The target is an HPr domain-containing protein from Gammaproteobacteria.

Target sequence (residues cited without a prefix): MLERDLQITHPLGLHAQASAKVVQTLTPFACQAFLMAKGREVNAKSIMGVMLLAAGPGTTVRARIDGDDEELAMAALVALFEKGF

Starting antibody Fv (heavy chain H: and light chain L:, each numbered sequentially): VH: DVQLQESGPSLVKPSQTLSLTCSVTGDSIAEGFWSWIRKFPGNRLEYMGYVALFDITFYNPSLKSRISITRDTSKNQYYLDLNSVTTEDTATYYCANLARDYWGQGTLVTVSA VL: DIVLTQSPATLSVTPGNSVSLSCRASQSVSHFLHWYQQKSHESPRLLIKYARKRNSGIPSRFRGRGRGTRFRLSINSVETEDFGMYFCQQSYDDPYTFGGGTKLEIK

Backbone model:
């Protein structure tokens, strides 16, 4: 099980297209993946879930990934946040 | 078992709209990323775009003014419309969900006068 | 667009021998690099995702490695069903792009 704090740098925050990209990136992995912000925890493999975070620019989002492929999945998610989606 | 099946005309005239349907069985298209990909003569593959939940779309900028990808969740189908085709649009067209590794069998569309 | 250059274009191999296929990206794609197999008259089939992870049901003789701009697909002890086209594909930046392919054929 891995946890990591991630920064949202996109000027529109975790908007619809960014949420779709997060889900698209994580769906191929077998592990469970969750994002946490603003007192909510959502399934990171659900577009509806990720959009419900409503995380704005500058928000710190905590990722929790658990499974056999957790290290590669976390690395992919980190790279996605760092490039701004 | 999940199956994706392309359907539509195999011959389209230049300047017309190429319209294809992907019929999906064994899984719902309500979630996920439902794409079109084409393979030109000479084995060049091009990612065309997708449609997803809430009708979120992405289109390859090379096709942006000509392409539309839509869905009808009640029919479990999604669609490709490519406007103003030329002979350079002759290709095998695949519907696909890359994250789930779902692919249709592909349909050859020839653009010819 | 990110250009993926595959080499060699054609690779002839006797079944039982091992091969390595190359994919080079025009800029870093981190580990957002995937490998597909496509046999004649078939759809592409995902072999390796995110540079190194075998897709479900893919034999262990297929191995991926690399990061950034240089990637390789290895096939240990090639079997007759392995002959066909191999494509790399990047998902780092929009639009997704594919390499030009490597044809694996019987020697």
């Amino acid at each position: 099980m891995l946890e990591r704090d991630l920064q949202i740098t996109h000027p529109l925050g975790l908007h619809a297209q960014a949420s779709a990209k997060v889900v698209q990136t994580l769906t191929p992995f077998a592990c469970q993946a969750f994002l946490m912000a603003k007192g909510r925890e959502v399934n990171a493999k659900s577009i509806m879930g990720v959009m419900l975070l409503a995380a704005g620019p500058g928000t710190t989002v905590r990722a929790r990934i658990d499974g056999d492929d957790e290290e590669l999945a976390m690395a992919a998610l980190v790279a996605l946040f760092e490039k701004g989606f | 078992d999940v199956q994706l099946q392309e359907s539509g005309p195999s011959l389209v005239k230049p300047s017309q709209t190429l319209s294809l349907t992907c019929s999906v069985t064994g899984d719902s298209i309500a979630e996920g990323f439902w794409s079109w990909i084409r393979k030109f003569p000479g084995n060049r593959l091009e990612y065309m775009g997708y449609v997803a939940l809430f009708d979120i779309t992405f289109y390859n900028p090379s096709l942006k003014s000509r392409i539309s990808i839509t869905r009808d969740t009640s029919k479990n189908q999604y669609y490709l419309d490519l406007n103003s085709v030329t002979t350079e649009d002759t290709a095998t067209y695949y519907c696909a969900n890359l994250a789930r590794d779902y692919w249709g069998q592909g349909t050859l569309v020839t653009v010819s006068a | 667009d990110i250009v993926l250059t595959q080499s060699p274009a054609t690779l002839s191999v006797t079944p039982g021998n091992s091969v390595s296929l190359s994919c080079r990206a025009s800029q870093s794609v981190s580990h957002f690099l995937h490998w597909y197999q496509q046999k004649s008259h078939e759809s592409p089939r995902l072999l390796i995702k995110y540079a190194r992870k075998r897709n479900s049901g893919i034999p262990s003789r297929f191995r991926g490695r690399g990061r950034g701009t240089r990637f390789r697909l290895s096939i240990n002890s090639v079997e007759t069903e392995d002959f066909g086209m191999y494509f790399c594909q990047q998902s780092y930046d929009d639009p997704y792009t594919f390499g030009g392919g490597t044809k694996l054929e019987i020697k």

All structures and binding outcomes here are computational predictions, and none has been measured.

Problem: True or false: arginine in place of L:Tyr50 costs the binder some of its predicted binding.

Solution: True, and the predicted loss is large. This CDR-L2 tyrosine hydrogen-bonds to the backbone of Thr25 and lies against Thr25, Pro28, Phe29, Leu72 and Ala76. The arginine candidate cannot be placed reliably. A flexible, charged side chain probably suits this largely nonpolar patch less than a ring does.

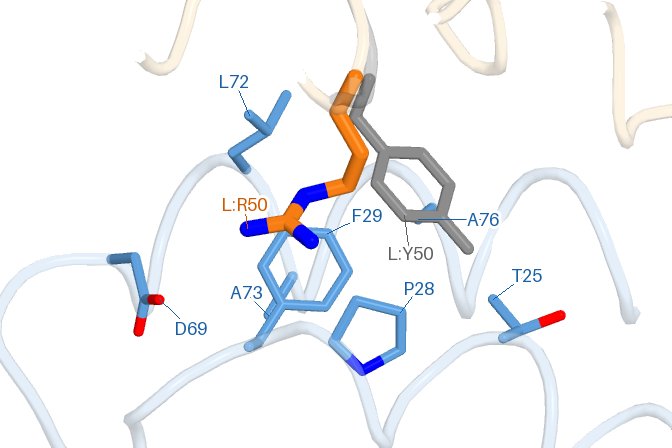
Arginine (orange) in place of L:Tyr50 (gray), overlaid on the earlier pose, with target residues including Thr25, Pro28, Phe29 and Leu72 in blue. Only one of the repeated predictions is pictured each time, with dashes for its possible hydrogen bonds; the text counts only contacts that most of the models share.

Problem: Would you expect tyrosine in place of L:Phe32 to help engage the target?

Solution: No, it should hinder engagement greatly. The CDR-L1 phenylalanine nestles against Thr25, Ala76, Ala79 and Leu80, whereas the candidate finds no dependable pose. The added hydroxyl may lack room or a hydrogen-bonding partner.

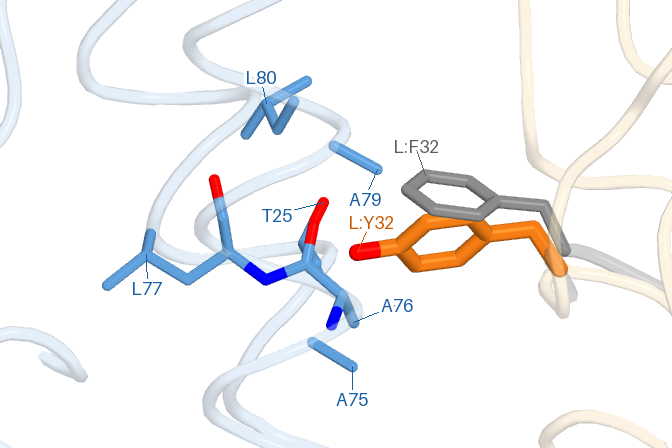
Tyrosine in place of L:Phe32, overlaid on the earlier pose near Thr25, Ala76, Ala79 and Leu80.

Problem: Does leucine in place of H:Ile56 make the binder stickier?

Solution: Yes, it is predicted to be stickier, and becomes the template. Both side chains at this CDR-H2 position graze Ala16, Gln17, Ala20 and Ile47. Leucine gives up a light touch on Met51, and L:Tyr96 stops resting against Gln24. These contacts do not explain the gain, though leucine's branching farther from the backbone may fit better.

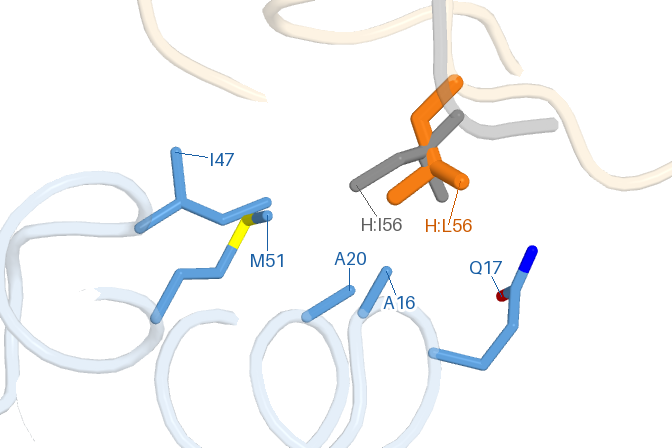
Leucine in place of H:Ile56, near Ala16, Gln17, Ala20, Ile47 and Met51.

Problem: With threonine in place of H:Leu56, does the candidate bind more tightly than the template?

Solution: No, predicted binding is much weaker. Leucine's light contacts give way to an uncertain pose. Threonine is shorter, polar and branched near the backbone, any of which could disfavor it beside Ala16, Ala20 and Ile47.

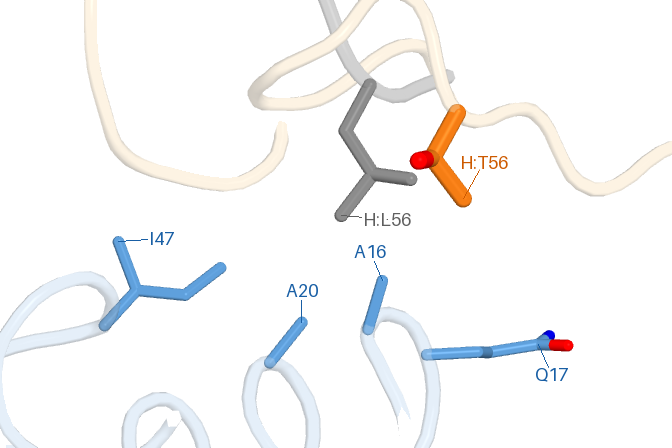
Threonine in place of H:Leu56, near Ala16, Gln17, Ala20 and Ile47.

Problem: Does aspartate in place of L:Tyr92 weaken or strengthen binding?

Solution: It sharply weakens predicted binding. The CDR-L3 tyrosine leans against Lys83 and hydrogen-bonds to it through its own backbone. Aspartate offers the opposite charge to lysine, yet no reliable pose emerges, suggesting that the ring's broad surface matters more.

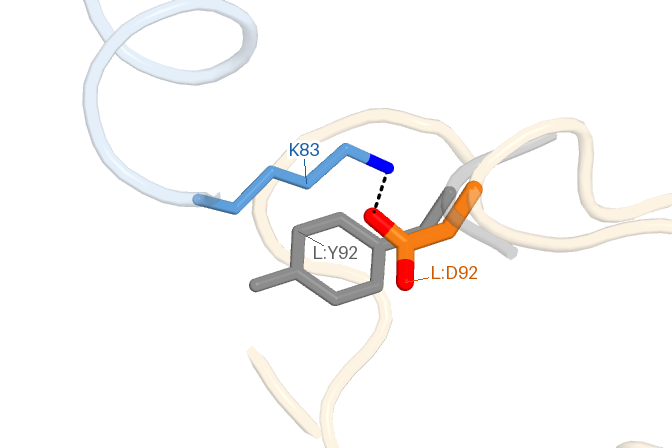
Aspartate in place of L:Tyr92, near Lys83.

Problem: Would asparagine in place of L:Arg52 be a step backward?

Solution: Yes, predicted binding worsens markedly. Either residue only brushes Leu72 from CDR-L2. Elsewhere, L:Lys53 gains contact with Asp69, while L:Tyr50 no longer lies against Thr25. Disturbing that tyrosine may contribute to the loss.

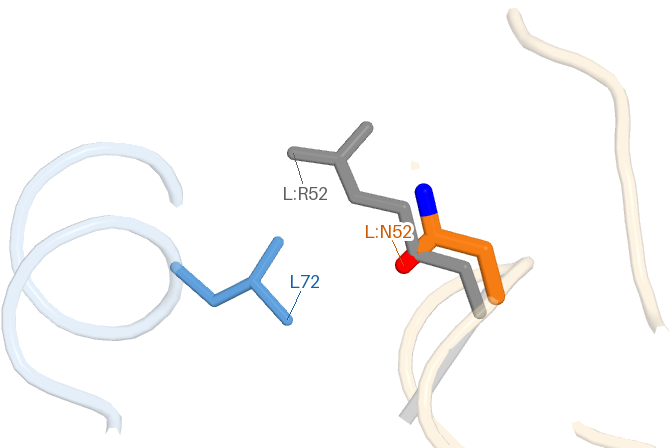
Asparagine in place of L:Arg52, near Leu72.

Problem: True or false: phenylalanine in place of L:Tyr92 costs some predicted binding.

Solution: False; predicted binding improves, and this candidate becomes the template. The contact and backbone hydrogen bond with Lys83 both survive, and neighboring L:Asp93 gains a salt bridge to the same lysine. The hydroxyl appears dispensable, and removing it may let the loop settle more favorably.

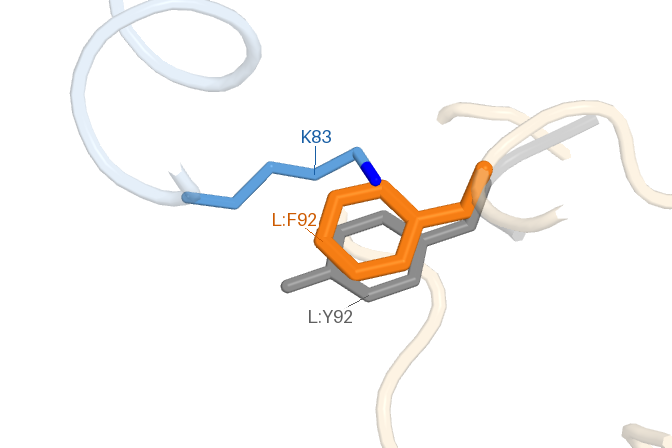
Phenylalanine in place of L:Tyr92, near Lys83.

Problem: Would you expect serine in place of H:Thr57 to help engagement?

Solution: No, it should hinder it. Threonine's backbone hydrogen bond to Gln17 disappears, leaving serine without a lasting target contact, and the L:Asp93 salt bridge to Lys83 goes too. Serine has the same backbone atoms, so threonine's methyl group may help shape CDR-H2.

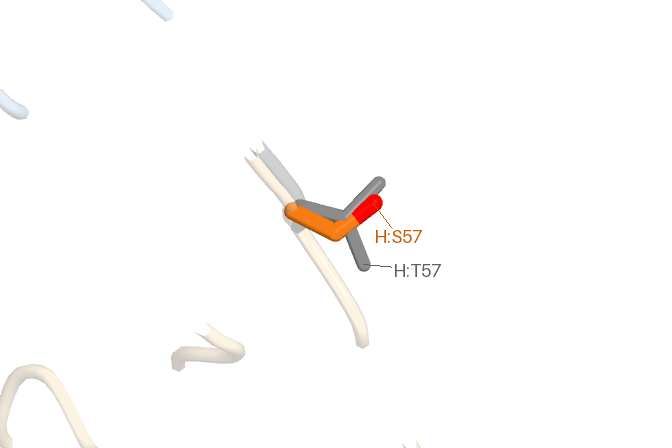
Serine in place of H:Thr57, with no target residue close enough to draw.

Problem: Does glycine in place of H:Ala52 make the binder stickier?

Solution: No, it is predicted to be far less sticky, with no trustworthy pose. Alanine makes no persistent target contact, so direct contacts cannot explain this. Glycine's backbone freedom may loosen CDR-H2.

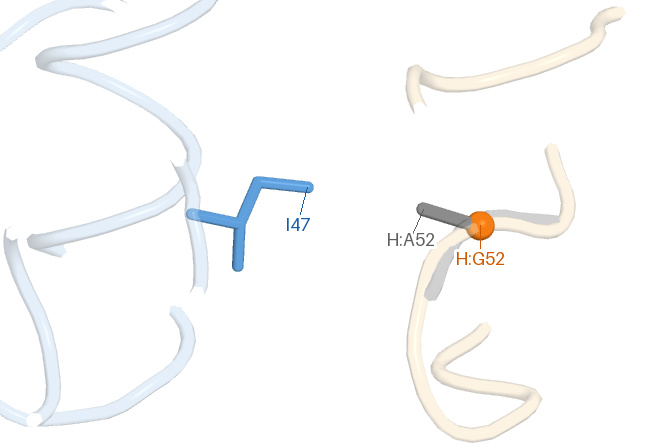
Glycine in place of H:Ala52, overlaid on the earlier pose near Ile47.

Problem: With leucine in place of H:Ala99, does the candidate bind more tightly than the template?

Solution: No, predicted binding is essentially unchanged, and alanine stays. Leucine keeps this CDR-H3 position's contacts with Thr27 and Pro28 and also reaches Gln24, while L:Lys53 meets Asp69. The extra bulk seems tolerated but unrewarded.

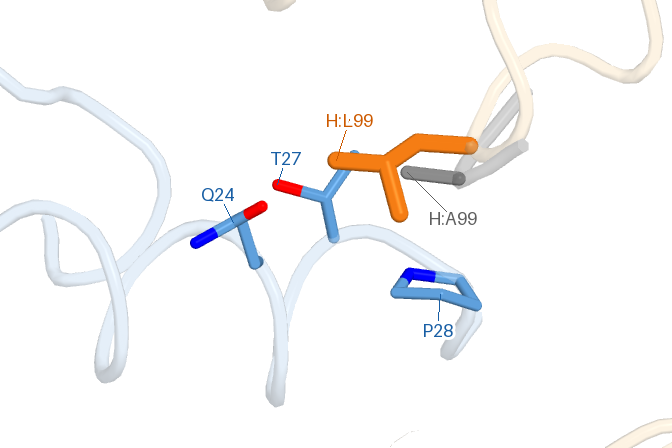
Leucine in place of H:Ala99, near Gln24, Thr27 and Pro28.

Problem: Does leucine in place of L:His31 weaken or strengthen binding?

Solution: It strengthens predicted binding and joins the template. The CDR-L1 histidine sits against Leu72, Ala75 and Ala76 and hydrogen-bonds to the Ala76 backbone. Leucine merely skims Leu72 and Ala75, and L:Phe32 loses contact with Ala79. Fewer contacts do not account for a gain, but a nonpolar side chain may be cheaper to shield from water beside this helix.

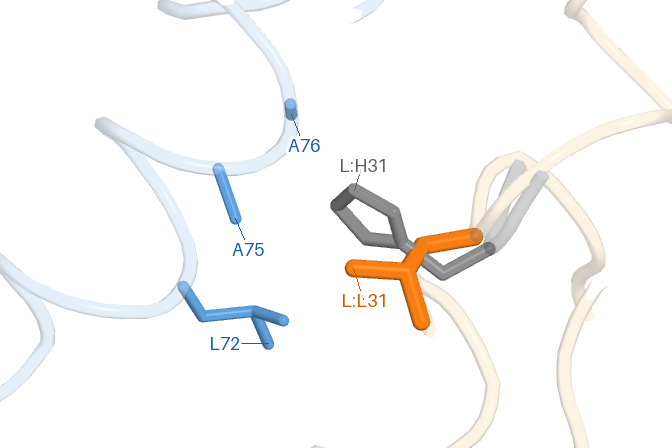
Leucine in place of L:His31, near Leu72, Ala75 and Ala76.

Problem: Would glutamine in place of L:Phe92 be a step backward?

Solution: Yes, predicted binding falls steeply. Glutamine preserves both interactions with Lys83, but L:Phe32 trades its contact with Thr25 for Ala79 and Leu80. Together with the aspartate result, this suggests that position 92 needs a ring, perhaps partly to position L:Phe32.

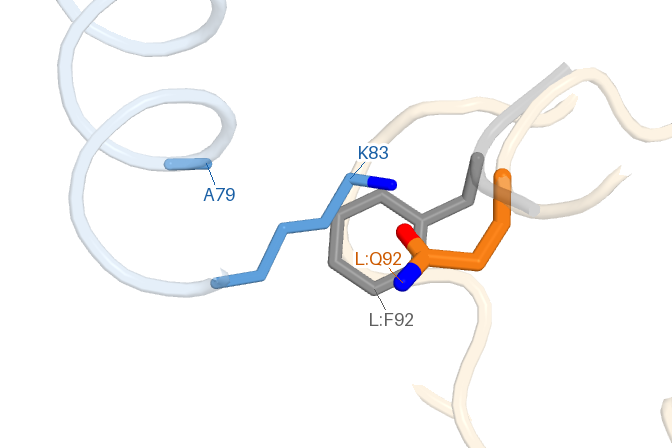
Glutamine in place of L:Phe92, near Ala79 and Lys83.

Problem: True or false: isoleucine in place of H:Leu56 costs some predicted binding.

Solution: True, predicted binding drops. In the current template leucine rests firmly against Ala16, whereas isoleucine only brushes Ala16, Ile47 and Met51. The two are isomers, so shape probably decides the preference.

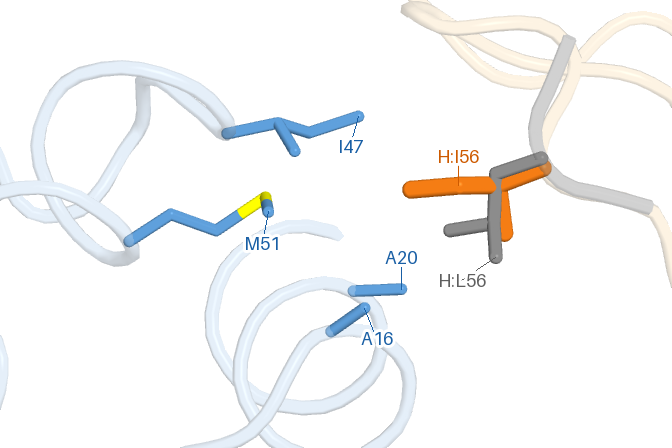
Isoleucine in place of H:Leu56, near Ala16, Ala20, Ile47 and Met51.

Problem: Would you expect methionine in place of H:Phe54 to help engagement?

Solution: No, predicted engagement seems unaffected, and the template stands. Both side chains reach from CDR-H2 to lie against Met48 and Met51, so a ring appears unnecessary here.

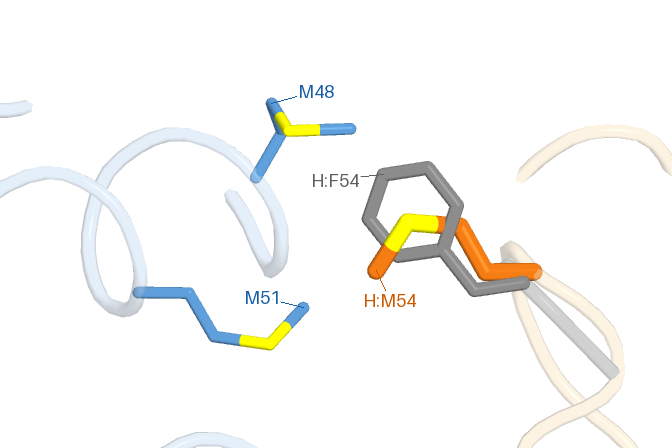
Methionine in place of H:Phe54, near Met48 and Met51.

Problem: Does serine in place of H:Phe54 make the binder stickier?

Solution: No, it is predicted to be about equally sticky, and phenylalanine stays. Serine loses the contacts with Met48 and Met51 without an evident penalty, suggesting that they contribute little.

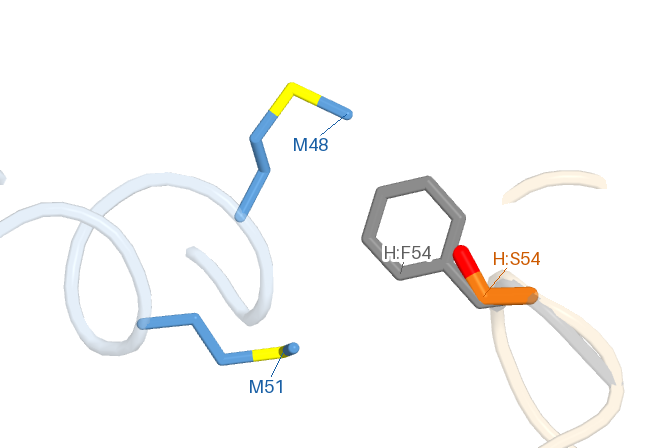
Serine in place of H:Phe54, near Met48 and Met51.

The best design carries leucine in place of H:Ile56, phenylalanine in place of L:Tyr92 and leucine in place of L:His31. It is predicted to bind far better than the starting antibody, with a confidently modelled interface.

Final sequence: VH: DVQLQESGPSLVKPSQTLSLTCSVTGDSIAEGFWSWIRKFPGNRLEYMGYVALFDLTFYNPSLKSRISITRDTSKNQYYLDLNSVTTEDTATYYCANLARDYWGQGTLVTVSA VL: DIVLTQSPATLSVTPGNSVSLSCRASQSVSLFLHWYQQKSHESPRLLIKYARKRNSGIPSRFRGRGRGTRFRLSINSVETEDFGMYFCQQSFDDPYTFGGGTKLEIK

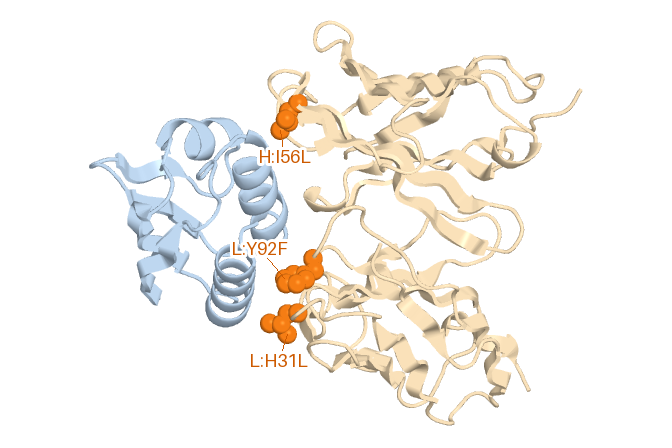
The final complex, with the target pale blue, the binder pale orange and the substituted side chains as orange spheres.

The predictions favor aromatic rings at three light-chain positions: L:Tyr50 across Thr25, Pro28, Phe29, Leu72 and Ala76; L:Phe32 against Thr25 and Ala76; and L:Phe92 beside Lys83. They prefer leucine at H:56 and L:31, and favor keeping H:Ala52, H:Thr57 and L:Arg52, whose roles may be indirect. H:54 and H:99 tolerate the changes tried.

The modelled interface also relies on contacts not tested by substitution. H:Phe33 covers Ala20, Val23, Gln24 and Ile47, and H:Leu53 meets Ile47 and Met48. L:Asp93 and L:Asp94 form salt bridges with Lys83 and Lys21, while L:Tyr96 hydrogen-bonds to Gln24 and L:Lys49 to the Pro28 backbone.

The predictions advise against trading the three light-chain rings for charged or polar side chains, adding a hydroxyl at L:32, branching near the backbone at H:56, or putting glycine at H:52.